Designing a minibinder against the LeuA allosteric domain protein

The target is the 2-isopropylmalate synthase LeuA allosteric (dimerisation) domain-containing protein from Nocardia.

Target sequence: MTFLALDPHAFVSAAPRTLRAESAGMSPAEFYDRYCQDSGPVRLSDWVAVGGRAAAYTATLEFADRLRTVATIGSPVAALTSALYEEGFPVEILQFHQRRTSEGTATFVQCEVNGKRGWGAALADDSAESSARAMISGINRLGS

Starting binder sequence: VIDFIFEDEVSIFRTEDGIFLIVQLRKDDEGEPYIELRVIDDETGEEYVVARLTKEQGRQLADALDALIEL

Computed backbone of the complex, before any changes:
């Protein structure tokens, strides 16, 4: 997806106060590079909406040479947390913030892994996808 | 692990006491917005609504918190 935002500050402005303070002075591009990392020890390589009577999704997590598919109905948070734990990333979510913006749904997650804390963020039209990508970004930032 | 099943416009944070505080913007049956405060005990998974606030009452709570934080 090409980043063609009409208002690139809408995403950054939706961030909670402590994240805005930490990121003060960053341009939107710098914010994206810092908090929306899609590369690292974990990659979300596929996101597929699964049809049917209830909202469902399938997410593919890429770990080095392994792929792991996660499927759930509704929010992906518990399913992703369990999968990440089993793959050696015992993530805990300390804060979770989700806001609708003119550019999509913004999600900001403060993660803790082995006592280290950091923020991950994402912007996507679908709230579940936004949540998943924010979690993965947080993991990757802590692991880099 | 607590599963966060949310629509947009929500904030959740974990307290030092192991409680998740949930603050969410919702709408009543007539479409009027209100702020719902919920708690989830991380250990038991029990959840209850603490309060439903009008936006004006939400402003009052925010002002009180801001004042106390500055002490």

All structures and effects on binding described here are computed predictions, not laboratory measurements.

The D3A, E9K mutant is built from the starting design, our first reference, and is predicted to be much the weaker binder. In the reference, binder loop residue Asp3 rests on target Ala78, while Glu9, in the binder's first strand, pairs backbones with target Gln98 and lies against Arg99 and Arg100. The mutant cannot be placed reliably. Lysine beside two arginines may be repelled, although D3A could also contribute.

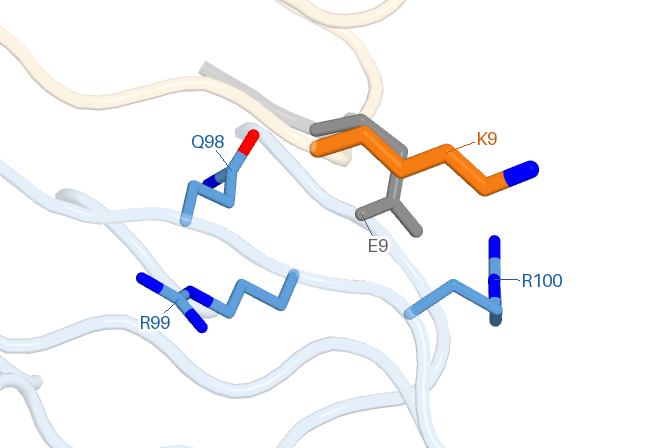
E9K beside target Gln98, Arg99 and Arg100, with the old side chain gray, the new one orange and target residues blue. The close-ups each come from a single predicted structure, whose polar contacts are dashed; the description keeps to bonds found in a majority of the models.

The likely effect of R14K is that binding gets neither stronger nor weaker. Either side chain at this strand position forms a salt bridge with target Glu92, and the backbone hydrogen bond to target Leu94 persists. The two positive residues seem interchangeable, and the reference keeps Arg14.

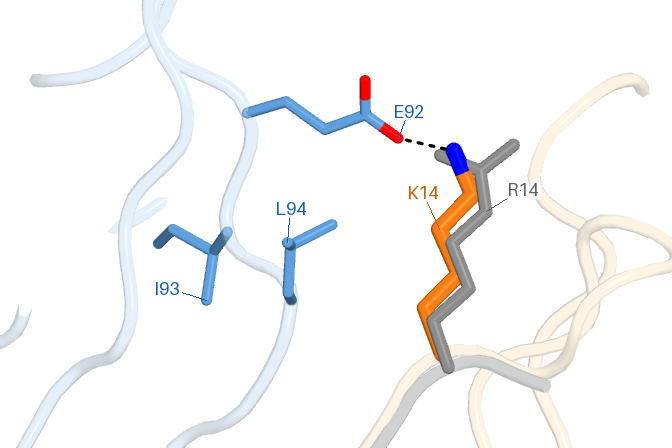
R14K with target Glu92, Ile93 and Leu94.

With I2L, the binder is predicted to grip the target better. Its loop residue Ile2 only grazes target Val77, whereas leucine packs against it, and binder Phe4 gives up that contact. Branching farther from the backbone may suit this hydrophobic spot. This mutant becomes the reference.

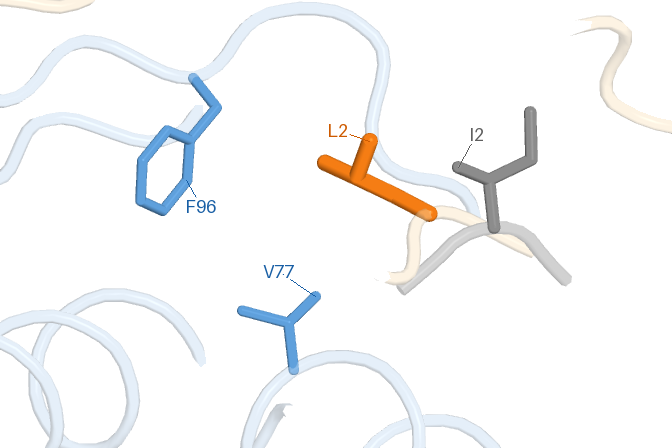
I2L with target Val77 and Phe96.

In terms of predicted binding, F6P with V10I is neither a gain nor a loss, so the reference stands. In the binder's loop, Phe6 contacts target Pro76, Val77, Phe96 and Ser131; proline keeps Pro76 and exchanges the rest for Ser127 and Ala128. In the strand, Ile10 repeats the contacts of Val10. Gains and losses may simply balance.

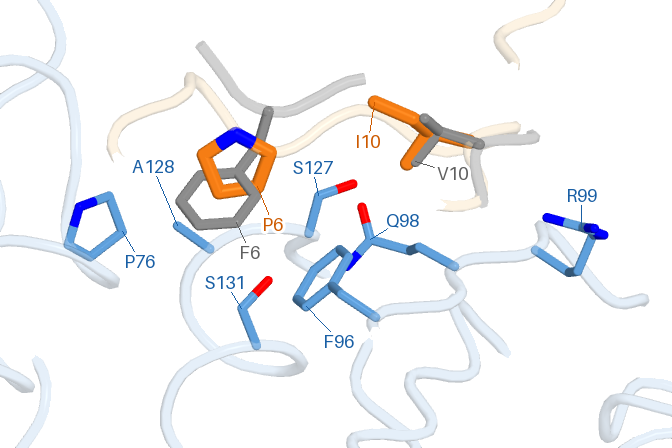
F6P and V10I among target Pro76, Phe96, Gln98 and Ser127.

The F4I mutant is modelled as neither a stronger nor a weaker binder than the reference. Binder loop residue Phe4 only brushes target Ser75 and Phe96 here, and isoleucine makes a backbone hydrogen bond to Ser75. The ring appears dispensable in this setting, but the mutation is not kept.

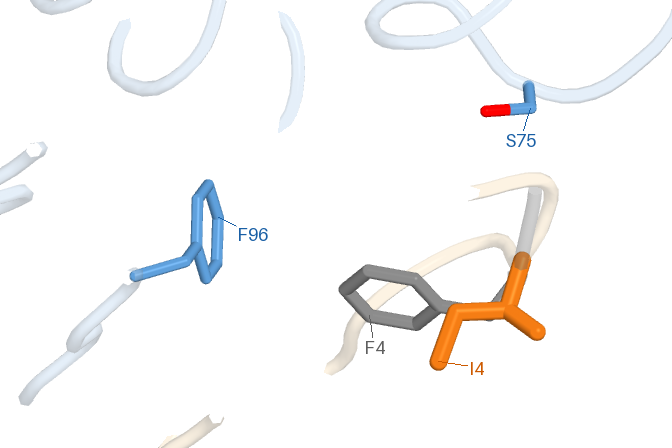
F4I with target Ser75 and Phe96.

The expected effect of V10K is that binding gets weaker. Like valine, lysine packs against target Phe96 and keeps backbone hydrogen bonds to Gln98 and Arg99, but binder Val1 and Asp3 lose their hold on target Ala78. A plausible cost is placing a long, charged side chain where a compact hydrophobic one fits.

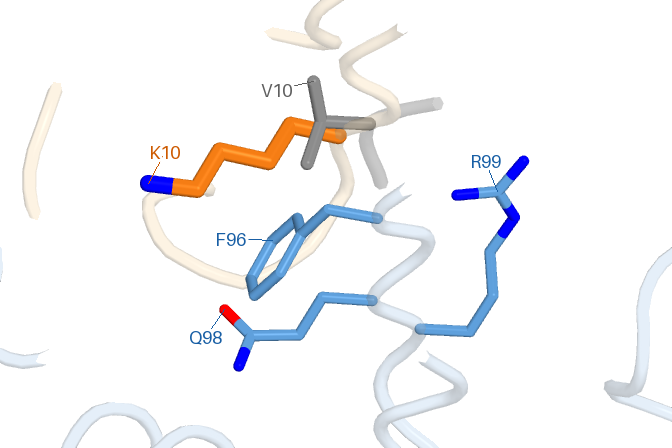
V10K with target Phe96, Gln98 and Arg99.

With F13Q and F20Y, the binder is predicted to grip far worse. Its Phe13 lies against target Gln95 and His97, while Phe20, in its second strand, skims target Ile93. No dependable arrangement emerges for the mutant. Both mutations add polarity, which might disturb the binder's strands, but their effects cannot be separated.

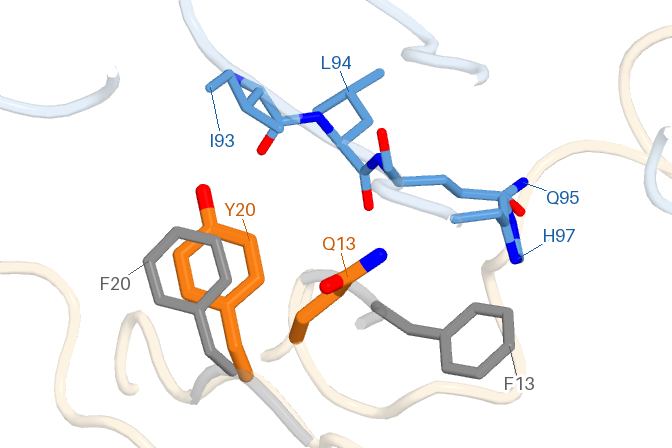
F13Q and F20Y laid onto the reference pose, near target Ile93, Leu94, Gln95 and His97.

In terms of computed binding, D8G with E9N is an improvement, and becomes the reference. Binder loop residue Asp8 contacts target Arg100 and hydrogen bonds to Thr105, whereas glycine makes only glancing contact. Binder Asn9 retains packing on target Arg99 and a hydrogen bond to the Arg100 backbone, but loses the pairing with Gln98. These losses do not explain the gain; perhaps glycine lets the loop enter the strand with less strain.

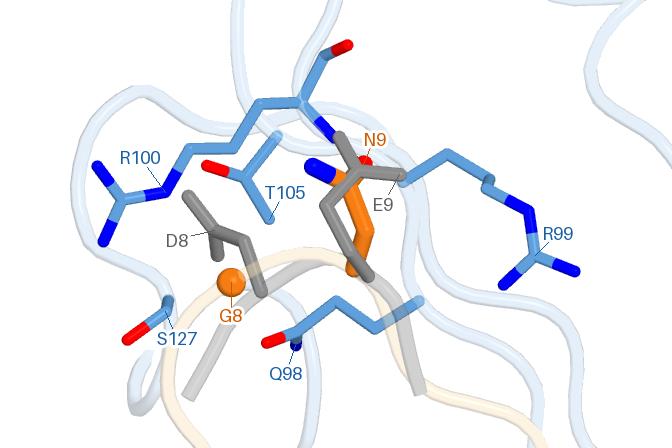
D8G and E9N near target Gln98, Arg99, Arg100 and Thr105.

The F6P mutant, built from this new reference, is predicted to be the stronger binder and is carried forward. Phenylalanine contacts target Val77 and Phe96, with a backbone hydrogen bond to Ser127. Proline nestles among target Pro76, Phe96, Ser127 and Ser131, and binder Leu2 regains target Val77. Its rigid ring may set the loop's shape. Since F6P was neutral alongside V10I before positions 8 and 9 changed, its value seems to depend on the surrounding sequence.

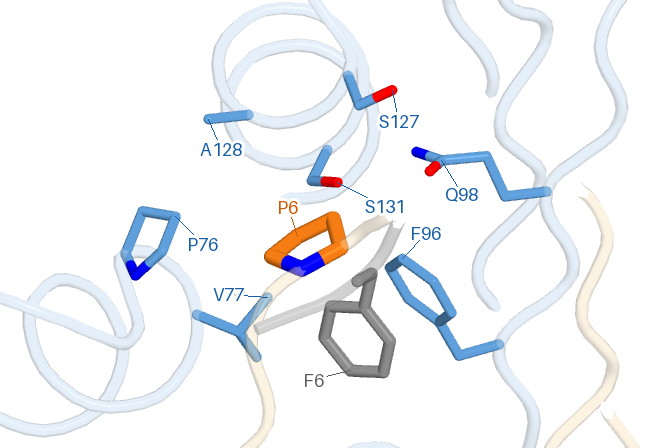
F6P among target Pro76, Val77, Phe96, Ser127 and Ser131.

The likely effect of P6L with F13S is that binding gets much weaker. Binder Pro6 is well packed in the reference and Phe13 hardly reaches target Leu94 and Gln95; the mutant has no trustworthy placement. Losing either the loop's rigidity or a hydrophobic strand residue could be responsible.

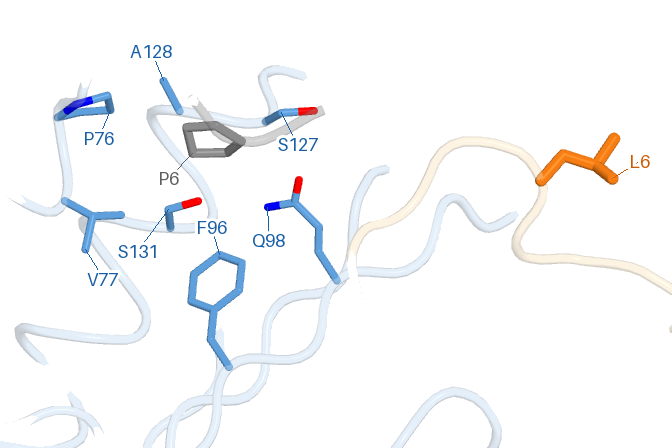
P6L laid onto the reference pose, near target Pro76, Phe96, Ser127 and Ser131.

With E7N, the modelled grip is about the same, and the reference is unchanged. Binder loop residue Glu7 scarcely meets the target, while asparagine makes a backbone hydrogen bond to target Arg100. Binder Gly8 gains backbone bonds too, but Asn9 loses its bond to that arginine, suggesting a rearrangement without net benefit.

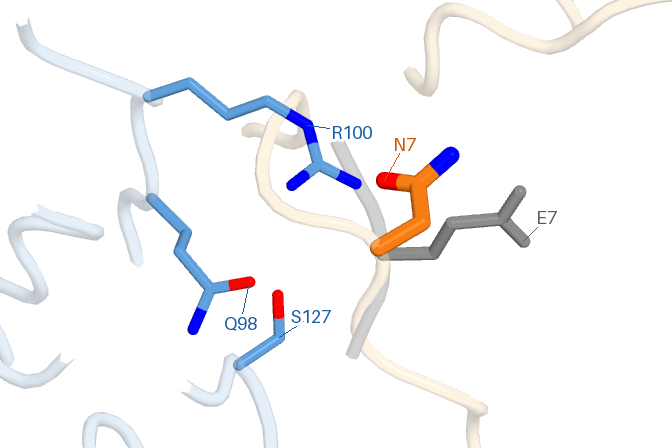
E7N with target Gln98, Arg100 and Ser127.

In terms of predicted binding, P6Q is a large step backward. Proline's packing gives way to faint contacts and the binder shifts, with its Val1, Leu2 and Ile5 leaving target Thr81, Val77 and Gly74, respectively. This single mutation suggests that a flexible polar residue here cannot hold the loop in place.

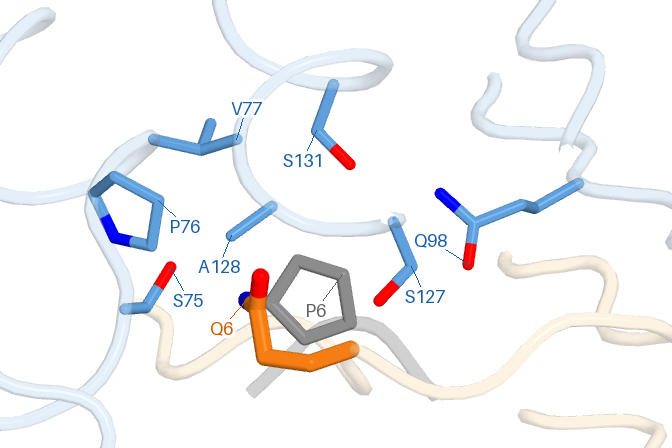
P6Q near target Pro76, Gln98, Ser127, Ala128 and Ser131.

The V1N, I5N mutant is expected to bind more weakly than the reference. Binder position 1 keeps target Thr81 but loses Ala78, and position 5 still touches target Gly74. Binder Phe4 and Pro6 also lose packing. The loop may prefer hydrophobic side chains, though neither mutation is tested alone.

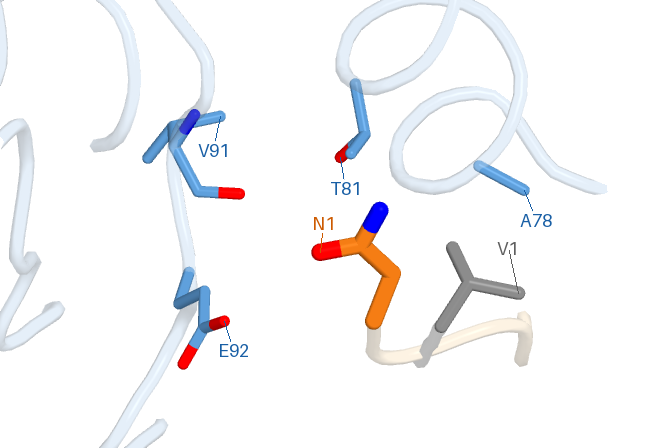
V1N with target Ala78, Thr81, Val91 and Glu92.

The predicted effect of I5V with V10R is that binding gets much weaker. The shorter binder Val5 loses target Gly74. Binder Arg10 keeps its backbone bonds and even adds a hydrogen bond to target Gln98, in place of packing there. As with V10K, positive charge near target Phe96 and Arg99 may be costly, although I5V could share the blame.

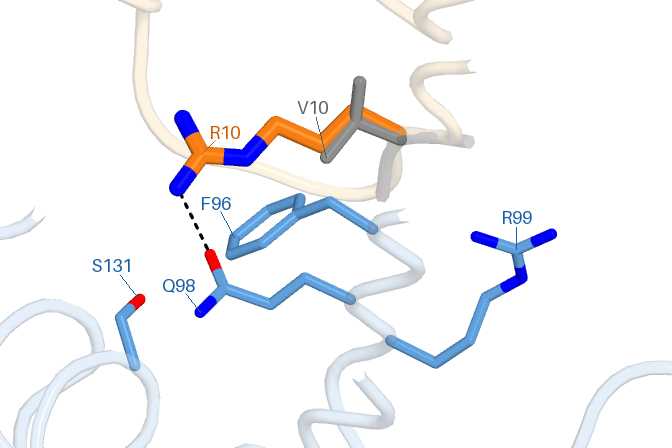
V10R with target Phe96, Gln98, Arg99 and Ser131.

With S11T and I12M, the computed grip is worse. In the binder's strand, Thr11 keeps serine's hydrogen bonds to target His97 and Arg99 but no longer packs against His97. Methionine, like isoleucine, pairs and packs with target Phe96. Binder Val1, Leu2 and Pro6 each lose contact, so altered strand side chains may unsettle the loop.

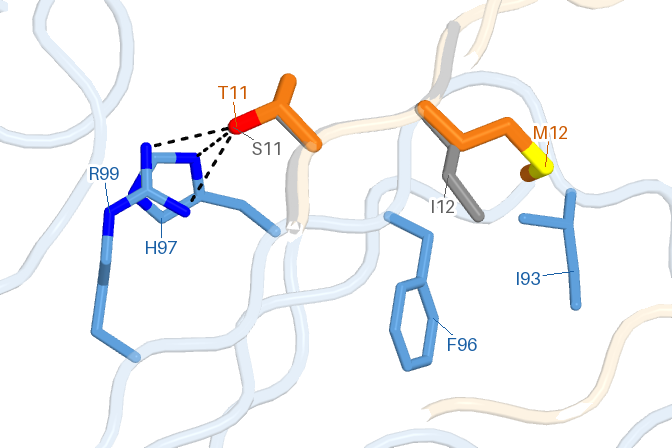
S11T and I12M with target Ile93, Phe96, His97 and Arg99.

In terms of modelled binding, I5N with V10L is a step backward. Binder Asn5 adds a hydrogen bond to the backbone of target Ser75, but Leu10 loses valine's packing on target Phe96 and Gln98 while keeping its backbone bonds. Hydrophobicity alone may be insufficient at position 10, though I5N clouds that inference.

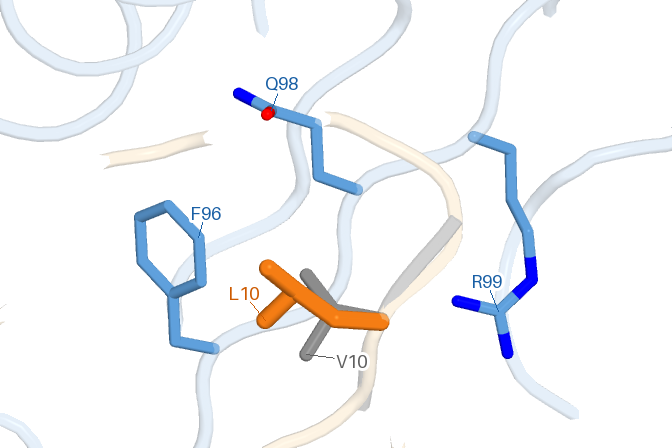
V10L with target Phe96, Gln98 and Arg99.

The V10I, F13V mutant is predicted to be the stronger binder and becomes the reference. Binder Ile10 preserves valine's contacts, Val13 only grazes target Leu94, and binder Phe4 gains target Val77 as Val1 loses target Thr81. Both new residues are beta-branched, a shape that favors strands. The contacts explain little, and neither mutation can take sole credit.

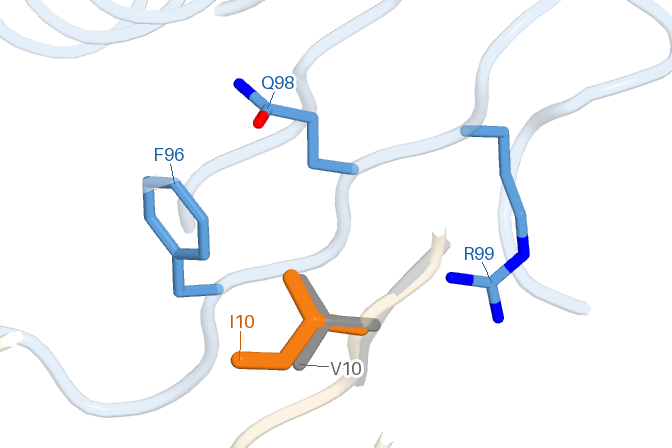
V10I with target Phe96, Gln98 and Arg99.

The likely effect of V13S with R14I is that binding gets far weaker. In the reference, binder Arg14 pairs backbones with target Leu94 and packs against it; the mutant finds no convincing position. Serine may weaken the strand, and isoleucine removes a positive charge near target Glu92.

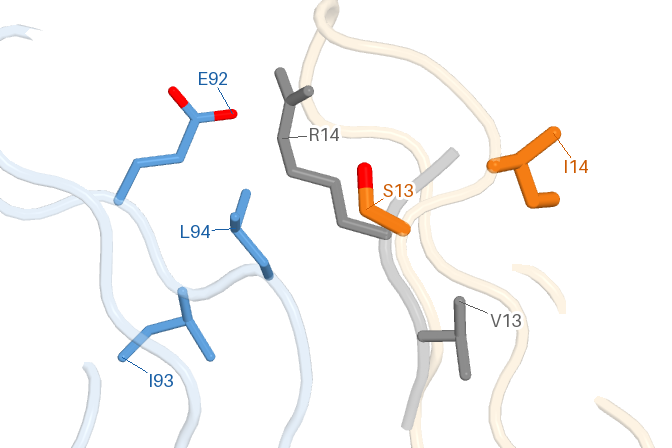
V13S and R14I laid onto the reference pose, beside target Glu92, Ile93 and Leu94.

With F20L, the binder is predicted to grip worse. Its light touch on target Ile93 disappears and its loop rearranges: Leu2 gains target Phe96, while binder Phe4 loses target Val77 and Phe96. The ring at position 20 may support the interface indirectly.

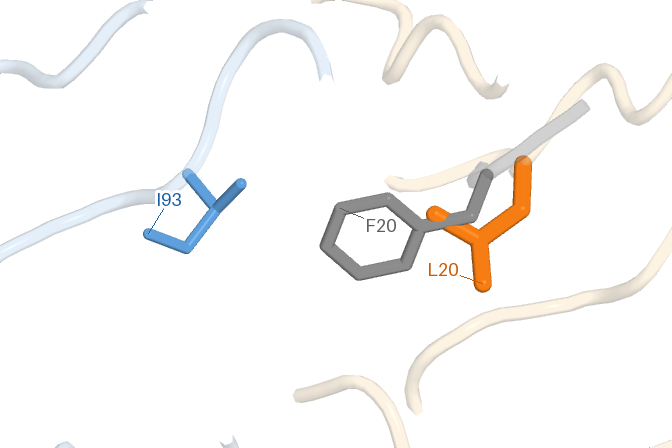
F20L with target Ile93.

The best design overall carries I2L, F6P, D8G, E9N, V10I and F13V. It has a confidently modelled interface and is predicted to bind far better than the start.

Final binder sequence: VLDFIPEGNISIVRTEDGIFLIVQLRKDDEGEPYIELRVIDDETGEEYVVARLTKEQGRQLADALDALIEL

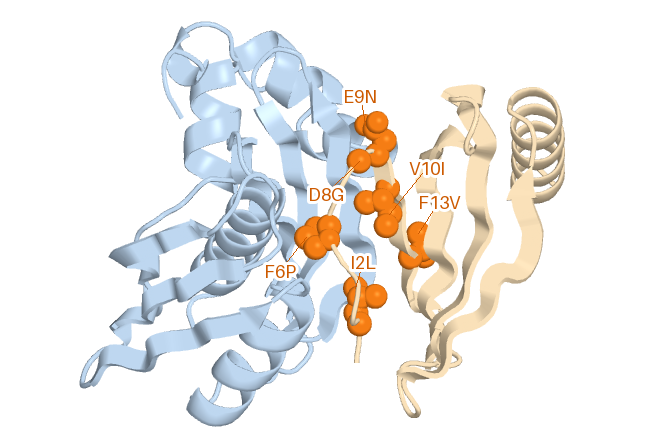
The final complex, with the target pale blue, the binder pale orange and side chains that differ from the start as orange spheres.

The predictions favor a binder strand that pairs with target Leu94, Phe96 and Gln98. Along it, they favor a beta-branched hydrophobic residue at position 10 and Ile12 against target Phe96, Ser11 toward target His97 and Arg99, a hydrophobic residue at 13, and arginine or lysine at 14. In the preceding binder loop, they favor Leu2 against target Val77, hydrophobic residues at 1 and 5, and Pro6 against target Pro76 when accompanied by Gly8 and Asn9. Binder Phe20 is worth retaining despite its slight contact.

The clearest things to avoid, by prediction, are glutamine at 6, lysine at 10 and leucine at 20. Lysine at 9, arginine or leucine at 10 and polar residues at 13 also look unfavorable, though that evidence comes only from paired mutations.